The surface this binder covers on its target, a DUF3795 domain-containing protein, is made of loops and short stretches of helix. It combines a nonpolar patch of methionine, proline and phenylalanine with several positively charged lysines and arginines. The binder, a helical miniprotein of 64 residues, lays its second and third helices across it.

Target sequence: MTTEYPIKKYPTVACCGLDCGLCPMYYTKGPSKCPGCCGPNFINKHPSCSIITCCVKKSNFETCAECSEFPCSKINKWDKYDSFISHKVSLSNLEIIKEEGIEQFLTQQKRRIELLELMLEEFNEGRSKSFFCIATALLPIDDLEKGLKESKRQIKEEKIDAKDLKAKSKVLKDNLTKLANFKSIELKLKRK

Starting binder: MYKKVKKALEIARQYAKDNGDDDSLEIVEELLDFLSDDDDSINEAIFYIRLLFGKYAPDFLSEI

The predicted pose of the binder on its target:
């Protein structure tokens, strides 16, 4: 089914709770850029999705958190395998939206997006976009801020050239990995 | 179709490298990592190959 989707108010969070605002495809330059879930021209930028059909087209909801059947059979195993983005937090994102409201969820997501954008601008040597997207989706915000602060301190202390993105990227990725390991959080996408 | 799509992705990887297209290269490498022998995975990979490279009409699209 390839009918046009209504445009959602907040495409950075998917119907299914995925963090589309932290997805590598959202941060792709050029015509392949994804606009987020049900963003402008979404039908041409993303494969079709039965969850969107149910949530938006049939029910006129912003997310599945608004559905009285949540968590239904379409959603309850959404974290089994990942796509370009981790599915691990999709259900908990919807629970936060249900309990605290979408605006409260978006406030914390905005901070994650700001941190991701900084990492992509200042620490991406060209091959780290997916890693930083995974890290900003899965780590607590406090750990993201701690990892970034420590990385900037270490770069200054070791006199790493600001243009040496390979070295800067390695420092940040190592620090984020240490924080993830301490909390038993795996910064990898789950494959079939 | 799995083997055809995998081969197309491998060629697309080299095509992206040759053109200095780091964004497409990272996506193609993720698609190679995801690819499994089932219709959903195969159709998803075909979608993204065409999204990334379709306007250039490269030869590796003709088999998929």
């Amino acid at each position: 089914m390839t009918t046009e989707y209504p445009i959602k108010k907040y495409p950075t969070v998917a119907c299914c709770g995925l963090d589309c605002g932290l997805c590598p495809m959202y941060y792709t330059k050029g015509p392949s850029k994804c606009p987020g879930c049900c963003g402008p021209n979404f039908i041409n930028k993303h494969p079709s999705c039965s969850i969107i059909t149910c949530c938006v087209k049939k029910s006129n909801f912003e997310t599945c958190a608004e559905c009285s059947e949540f968590p239904c059979s379409k959603i309850n195993k959404w974290d089994k395998y990942d796509s370009f983005i981790s599915h691990k937090v999709s259900l908990s994102n919807l629970e936060i939206i249900k309990e605290e409201g979408i605006e409260q969820f978006l406030t914390q997501q905005k901070r994650r997006i700001e941190l991701l954008e900084l990492m992509l601008e200042e620490f991406n040597e060209g091959r780290s976009k997916s890693f930083f997207c995974i890290a900003t989706a899965l780590l607590p915000i406090d750990d993201l801020e701690k990892g970034l602060k420590e990385s900037k301190r270490q770069i200054k202390e070791e006199k790493i050239d600001a243009k040496d993105l390979k070295a800067k990227s390695k420092v940040l990725k190592d620090n984020l990995t240490k924080l993830a390991n301490f909390k038993s959080i795996e910064l990898k996408l789950k494959r079939k | 179709m799995y083997k055809k799509v995998k081969k197309a992705l491998e060629i697309a990887r080299q095509y992206a490298k040759d053109n200095g297209d780091d964004d497409s290269l990272e996506i193609v490498e993720e698609l190679l990592d995801f690819l499994s022998d089932d219709d959903d995975s195969i159709n998803e990979a075909i979608f993204y190959i065409r999204l990334l490279f379709g306007k250039y009409a490269p030869d590796f699209l003709s088999e998929i």

All structures and binding effects described here are inferred by computation, not observed in experiments. Each step changes the binder and compares the variant with the baseline, the best design up to that point.

We begin with Phe47Met, which our model estimates to diminish binding greatly. In the baseline, Phe47 on the binder's third helix rests against the target's Lys45, His46 and Pro47. With methionine there, no reliable complex is predicted. A flexible chain probably cannot replace the broad, flat face that a ring offers to proline and histidine. Phe47 stays.

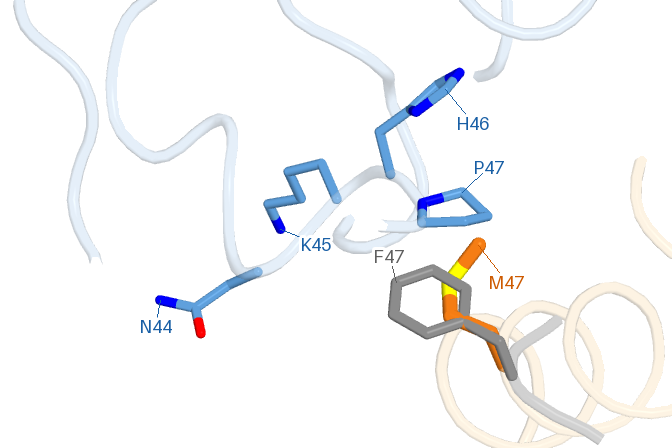
Phe47Met beside the target's Lys45, His46 and Pro47, with the old side chain in gray, the new one in orange and target residues in blue. Throughout, dashed lines are the polar contacts of just the one model drawn; the text follows the consensus of the predictions, so the two can differ.

With Tyr48Val, next door, predicted engagement with the target fades sharply. The binder's Tyr48 lies against the target's Met25, Pro47 and Phe84, and the valine variant has no dependable bound position. Valine is nonpolar but short, and presumably cannot span this patch. The baseline keeps tyrosine.

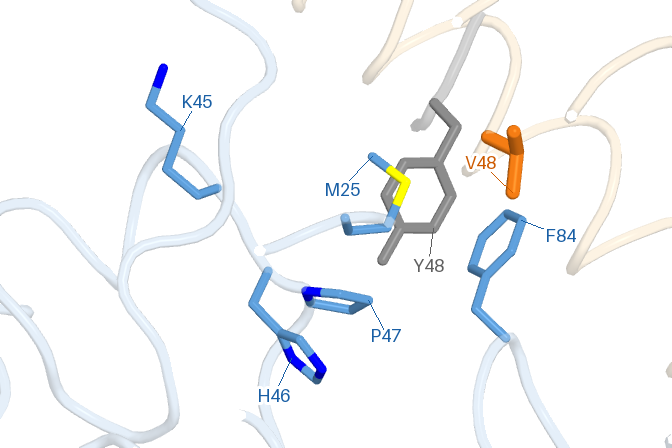
Tyr48Val with the target's Met25, Pro47 and Phe84.

The next step pairs Asp23Glu with Glu44Arg and is expected to leave affinity about as it is. On the binder's second helix, Asp23 forms a hydrogen bond to the backbone of the target's Lys29 and a salt bridge with its Lys129. The longer glutamate keeps both and also reaches the target's Thr28. Binder position 44 only skims the target with either charge. Neither change is kept.

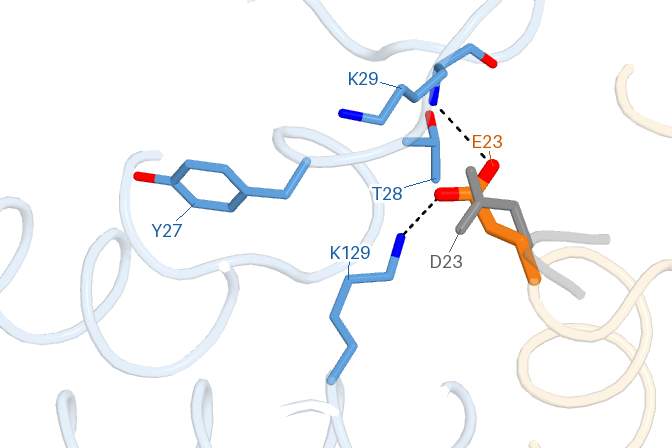
Asp23Glu near the target's Thr28, Lys29 and Lys129.

Our model estimates that Arg13Leu together with Asp23Gln boosts binding. Position 13, on the binder's first helix, has no lasting contact with the target before or after. Gln23 gives up the salt bridge to the target's Lys129, but retains the hydrogen bond to its Lys29 backbone and leans on its Thr28. A neutral amide may suit this spot, or leucine may steady the binder's helix; the pair does not tell us which. Both enter the baseline.

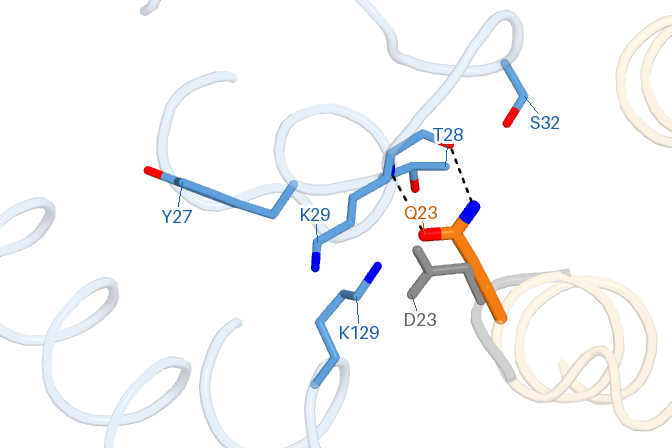
Asp23Gln among the target's Thr28, Lys29 and Lys129.

The Leu25Ala variant's engagement likely remains steady. Either side chain, on the binder's second helix, merely brushes the target's Arg127, so leucine's bulk seems to add little. Elsewhere, the binder's Glu26 loses its hydrogen bond to the backbone of the target's Lys129, at no evident cost. The baseline stands.

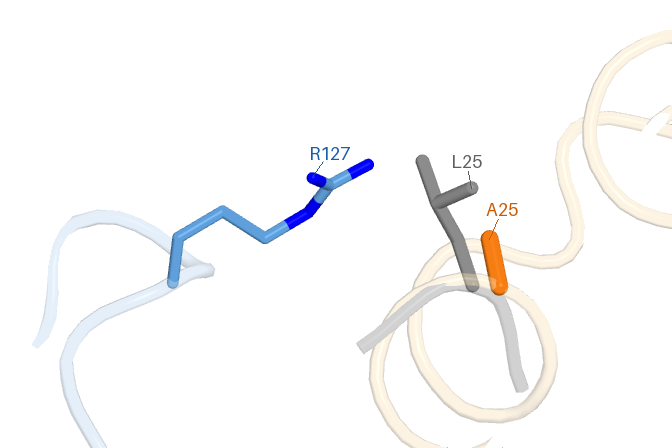
Leu25Ala next to the target's Arg127.

Combining Lys17Glu, Glu30Asp and Pro58Asp leaves predicted affinity much the same. Binder positions 17 and 58 make no persistent target contact in either form. The shorter Asp30 still lies against the target's Phe84 but loses glutamate's salt bridge to Arg191, while the binder's Asp22 settles against the target's Arg127. The set is not adopted.

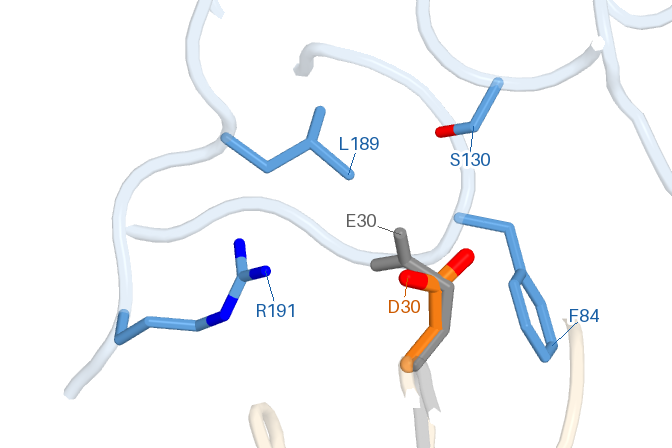
Glu30Asp with the target's Phe84, Ser130 and Arg191.

By our model's estimate, Ile27Trp, Phe34Asp and Leu51Tyr together diminish binding severely. In the baseline, the binder's Ile27 touches the target's Met25 and Phe84, Phe34 touches its Ser83, Phe84 and Arg191, and Leu51 touches its Ser32 and Lys45. The variant yields no trustworthy complex. Larger rings may crowd positions 27 and 51, and aspartate puts a charge where a nonpolar group was, but we cannot assign the blame. All are discarded.

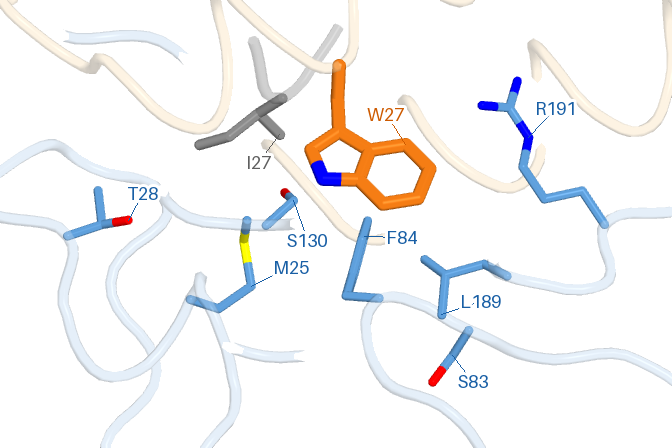
Ile27Trp beside the target's Met25 and Phe84.

With Gln23Glu, Leu31Val and Glu44Leu, engagement likely fades. Glu23 keeps glutamine's contacts and adds a hydrogen bond to the backbone of the target's Gly30. Val31 still meets the target's Phe84, and Leu44 its Pro47, though the binder's Glu26 slips off the target's Arg127. These contacts do not clearly explain the decline; valine, being smaller and less suited to helices, is one possible cause. The baseline is unchanged.

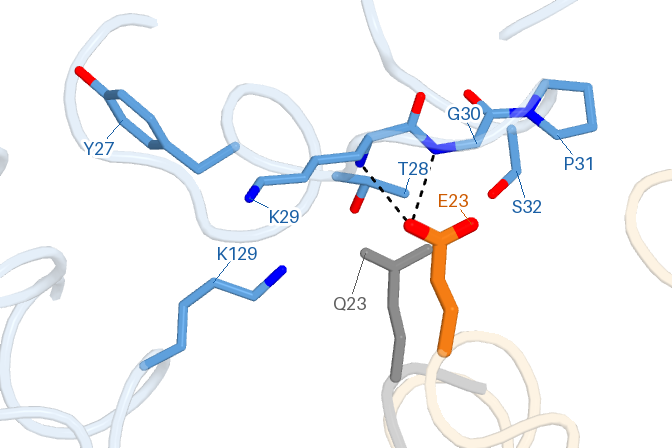
Gln23Glu by the target's Thr28, Lys29 and Gly30.

Glu30Asp on its own is predicted to leave affinity essentially as it is. Again the binder's aspartate stays against the target's Phe84 and lacks the salt bridge to Arg191. That bridge appears dispensable, perhaps because the binder's Asp33 pairs with the same arginine in the starting design. Glu30 remains for now.

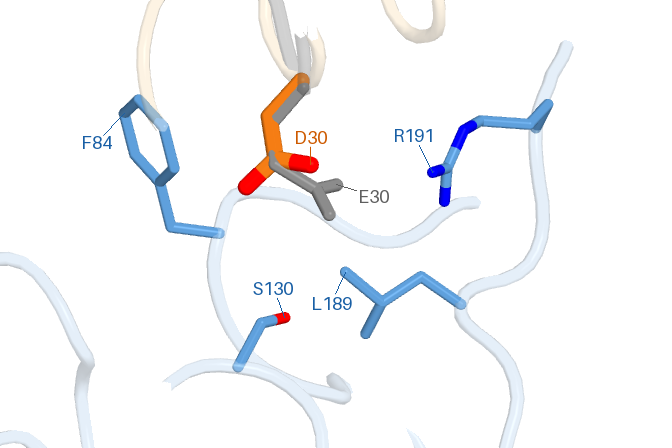
Glu30Asp alone, shown with the target's Phe84 and Arg191.

Our model estimates that Leu25Ala, Glu30Asp and Phe34Met jointly boost binding. Ala25 and Asp30 behave as they do singly. Met34, at the end of the binder's second helix, takes over phenylalanine's contacts with the target's Ser83, Phe84 and Arg191, and the binder's Asp22 gains a salt bridge to the target's Arg127. Since the other two changes are each neutral alone, the pliable methionine may be fitting better than the ring, though it is not tested alone and may need its partners. All three are carried forward.

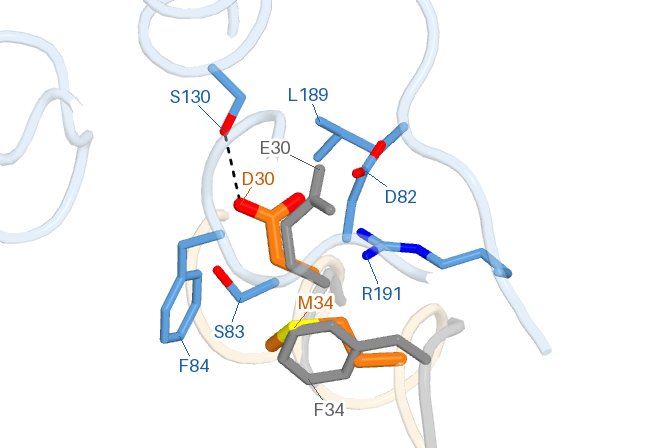
Phe34Met and Glu30Asp around the target's Ser83, Phe84 and Arg191.

The Leu51Phe variant's engagement likely drops steeply. On the binder's third helix, phenylalanine meets the target's Ser32 and Lys45 just as leucine does. Some distance away, however, the binder's Glu26 loses its hydrogen bonds to the backbone of the target's Lys129 and Ser130. One reading is that the larger ring shifts the way the whole binder sits. Leu51 is retained.

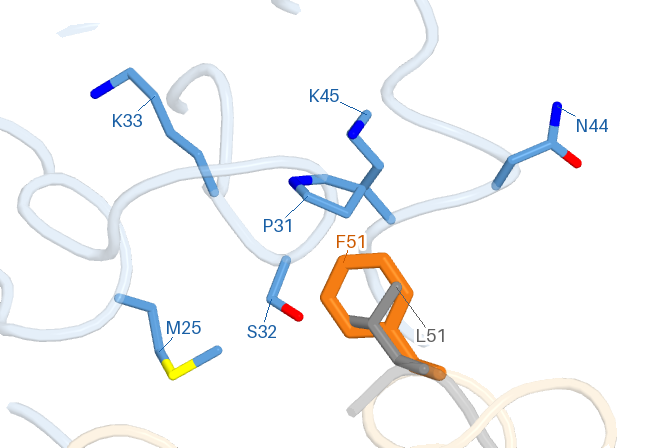
Leu51Phe between the target's Ser32 and Lys45.

For Glu26Pro, the prediction is affinity roughly as before. The binder's Glu26 rests on the target's Arg127 and bonds to the backbone of Lys129 and Ser130, whereas proline only grazes Arg127. The binder's Ser36 also leaves the target's Lys192, while Asp30 gains a salt bridge to its Arg191, which may compensate. Losing Glu26's hydrogen bonds is thus unlikely to be the whole explanation of the previous step. We keep Glu26.

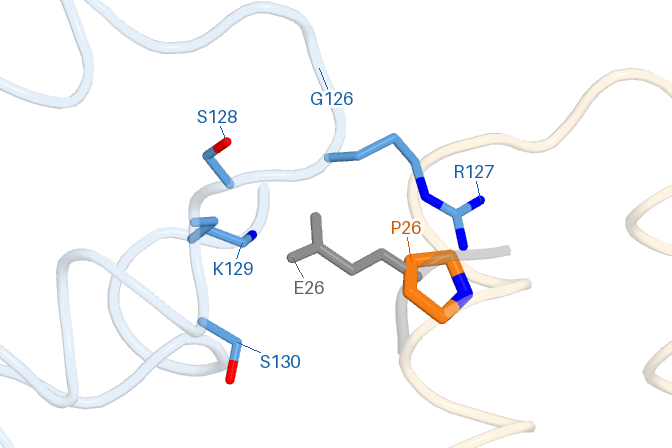
Glu26Pro alongside the target's Arg127, Lys129 and Ser130.

Our model finds no real change in binding from Glu29Tyr with Asp33Glu. The binder's Tyr29 loses glutamate's salt bridge to the target's Arg127, and Glu33 has only slight contact with Arg191, aspartate's former partner. The binder's Asp22 and Glu26 lose contacts too. Such losses do not explain a level result, although exposed charge pairs often contribute little because water competes for them. Neither change is adopted.

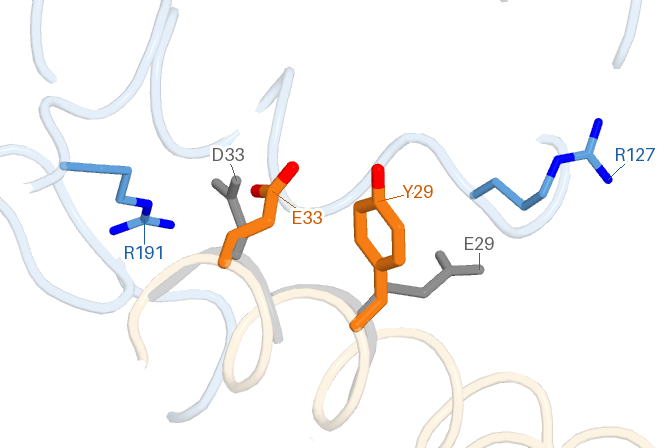
Asp33Glu and Glu29Tyr with the target's Arg191 and Arg127.

With Phe47Ser, predicted engagement falls away sharply, and the model cannot place the binder with confidence. A small, polar serine offers little to cover the target's Lys45, His46 and Pro47. Together with the methionine result, this suggests that the site wants a ring's size and shape. Phe47 stays in the baseline.

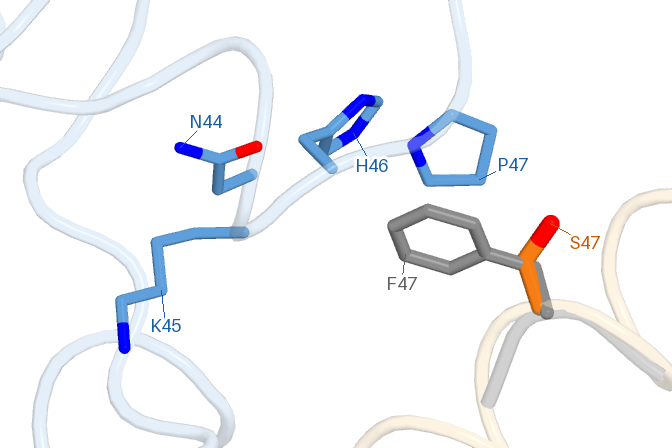
Phe47Ser facing the target's Lys45, His46 and Pro47.

Lys17Gly, Glu29Lys and Tyr48Lys together are expected to weaken affinity greatly. No credible complex emerges, so we reason from the baseline. Glycine can loosen the binder's first helix, lysine at binder position 29 would face the like-charged Arg127 of the target, and lysine at 48 replaces the ring covering its Met25, Pro47 and Phe84. The last fits the valine result, but is not isolated here. None is kept.

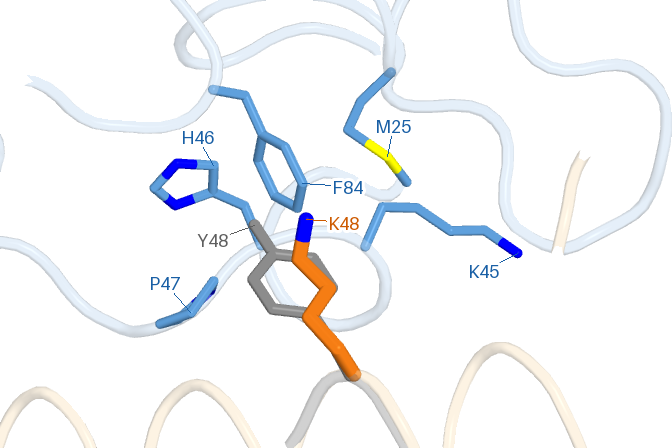
Tyr48Lys, with the variant overlaid on the earlier design's pose, near the target's Met25, Pro47 and Phe84.

Our model estimates that Asp33Glu alone makes little difference to binding. This time the binder's glutamate both lies against the target's Arg191 and forms the salt bridge, as aspartate does. The long, flexible arginine can apparently accommodate either acid. Asp33 remains.

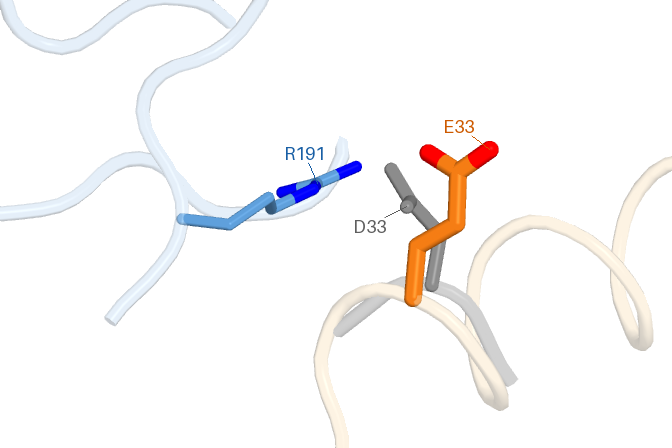
Asp33Glu and the target's Arg191.

With Ala25Ser, Leu31Met and Glu44Asp, engagement likely holds steady. The binder's Ser25 still just brushes the target's Arg127, Met31 preserves leucine's contact with its Phe84, and Asp44 sits more firmly against its Pro47. Each change roughly conserves size or chemical character, which may be why the set is tolerated. The baseline does not move.

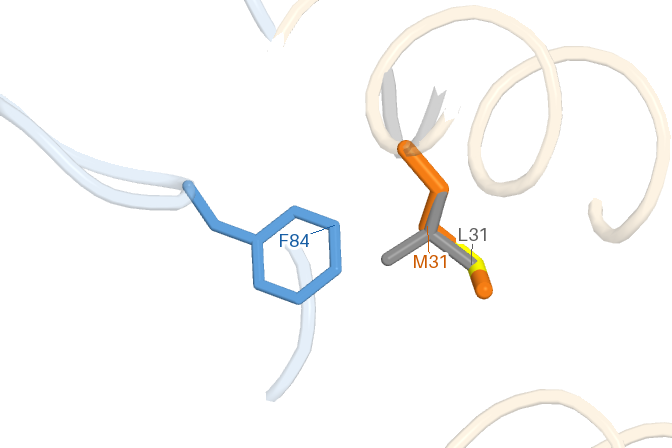
Leu31Met against the target's Phe84.

Lys17Glu, made alone, is predicted to improve affinity. In this baseline, Lys17 on the binder's first helix skims the target's Arg127, bringing like charges together. Glutamate forms a salt bridge instead, plausibly turning repulsion into attraction. The binder's Asp22 also settles against Arg127, and Glu26 gains a hydrogen bond to the target's Ser130. When Glu17 appears in the earlier, neutral combination, it makes no steady contact, so its value seems to depend on the surrounding sequence. The change is kept.

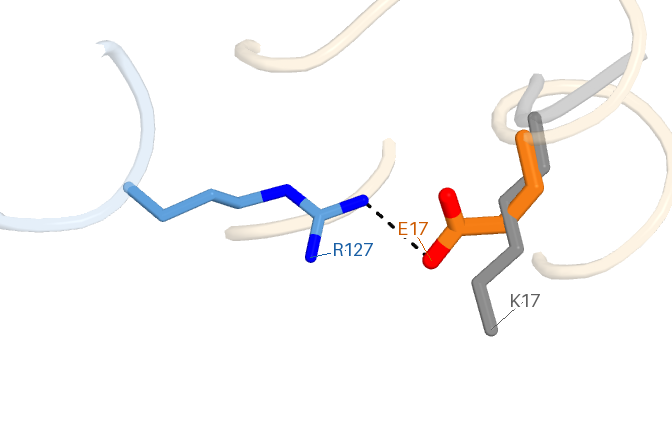
Lys17Glu beside the target's Arg127.

The resulting design is the best overall. It carries Arg13Leu, Lys17Glu, Asp23Gln, Leu25Ala, Glu30Asp and Phe34Met, has a confidently modelled interface, and is predicted to bind far better than the starting design.

Final binder: MYKKVKKALEIALQYAEDNGDDQSAEIVEDLLDMLSDDDDSINEAIFYIRLLFGKYAPDFLSEI

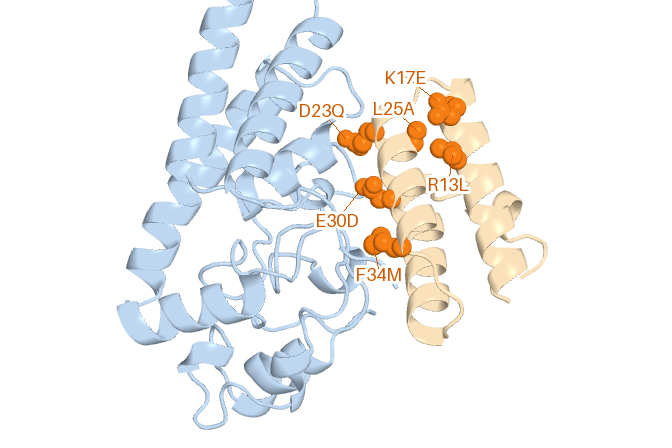
The whole final complex, with the target in pale blue, the binder in pale orange and the side chains that differ from the start as orange spheres.

The predictions favor, above all, a well-fitted nonpolar center. They call for aromatic rings at binder positions 47 and 48: phenylalanine against the target's Lys45, His46 and Pro47, and tyrosine across its Met25, Pro47 and Phe84. Leucine is preferred to a ring at binder position 51, by the target's Ser32 and Lys45. The binder's Ile27, Leu31 and Met34 complete the cover of the target's Phe84, although their individual contributions are not isolated.

Around that center, the predictions favor acidic side chains facing the target's positive charges. The binder's Glu17, Asp22, Glu26 and Glu29 gather at the target's Arg127, while Asp33 pairs with its Arg191 and Asp38 with its Lys192. Neutral Gln23 serves at the target's Thr28 and Lys29 backbone. This rim is forgiving, as several of its polar contacts can be lost with little predicted cost, and binder positions 25 and 44 accept varied side chains. The things to avoid are replacing the rings at 47 and 48 with smaller or flexible side chains, enlarging position 51, and placing a positive charge near the target's Arg127.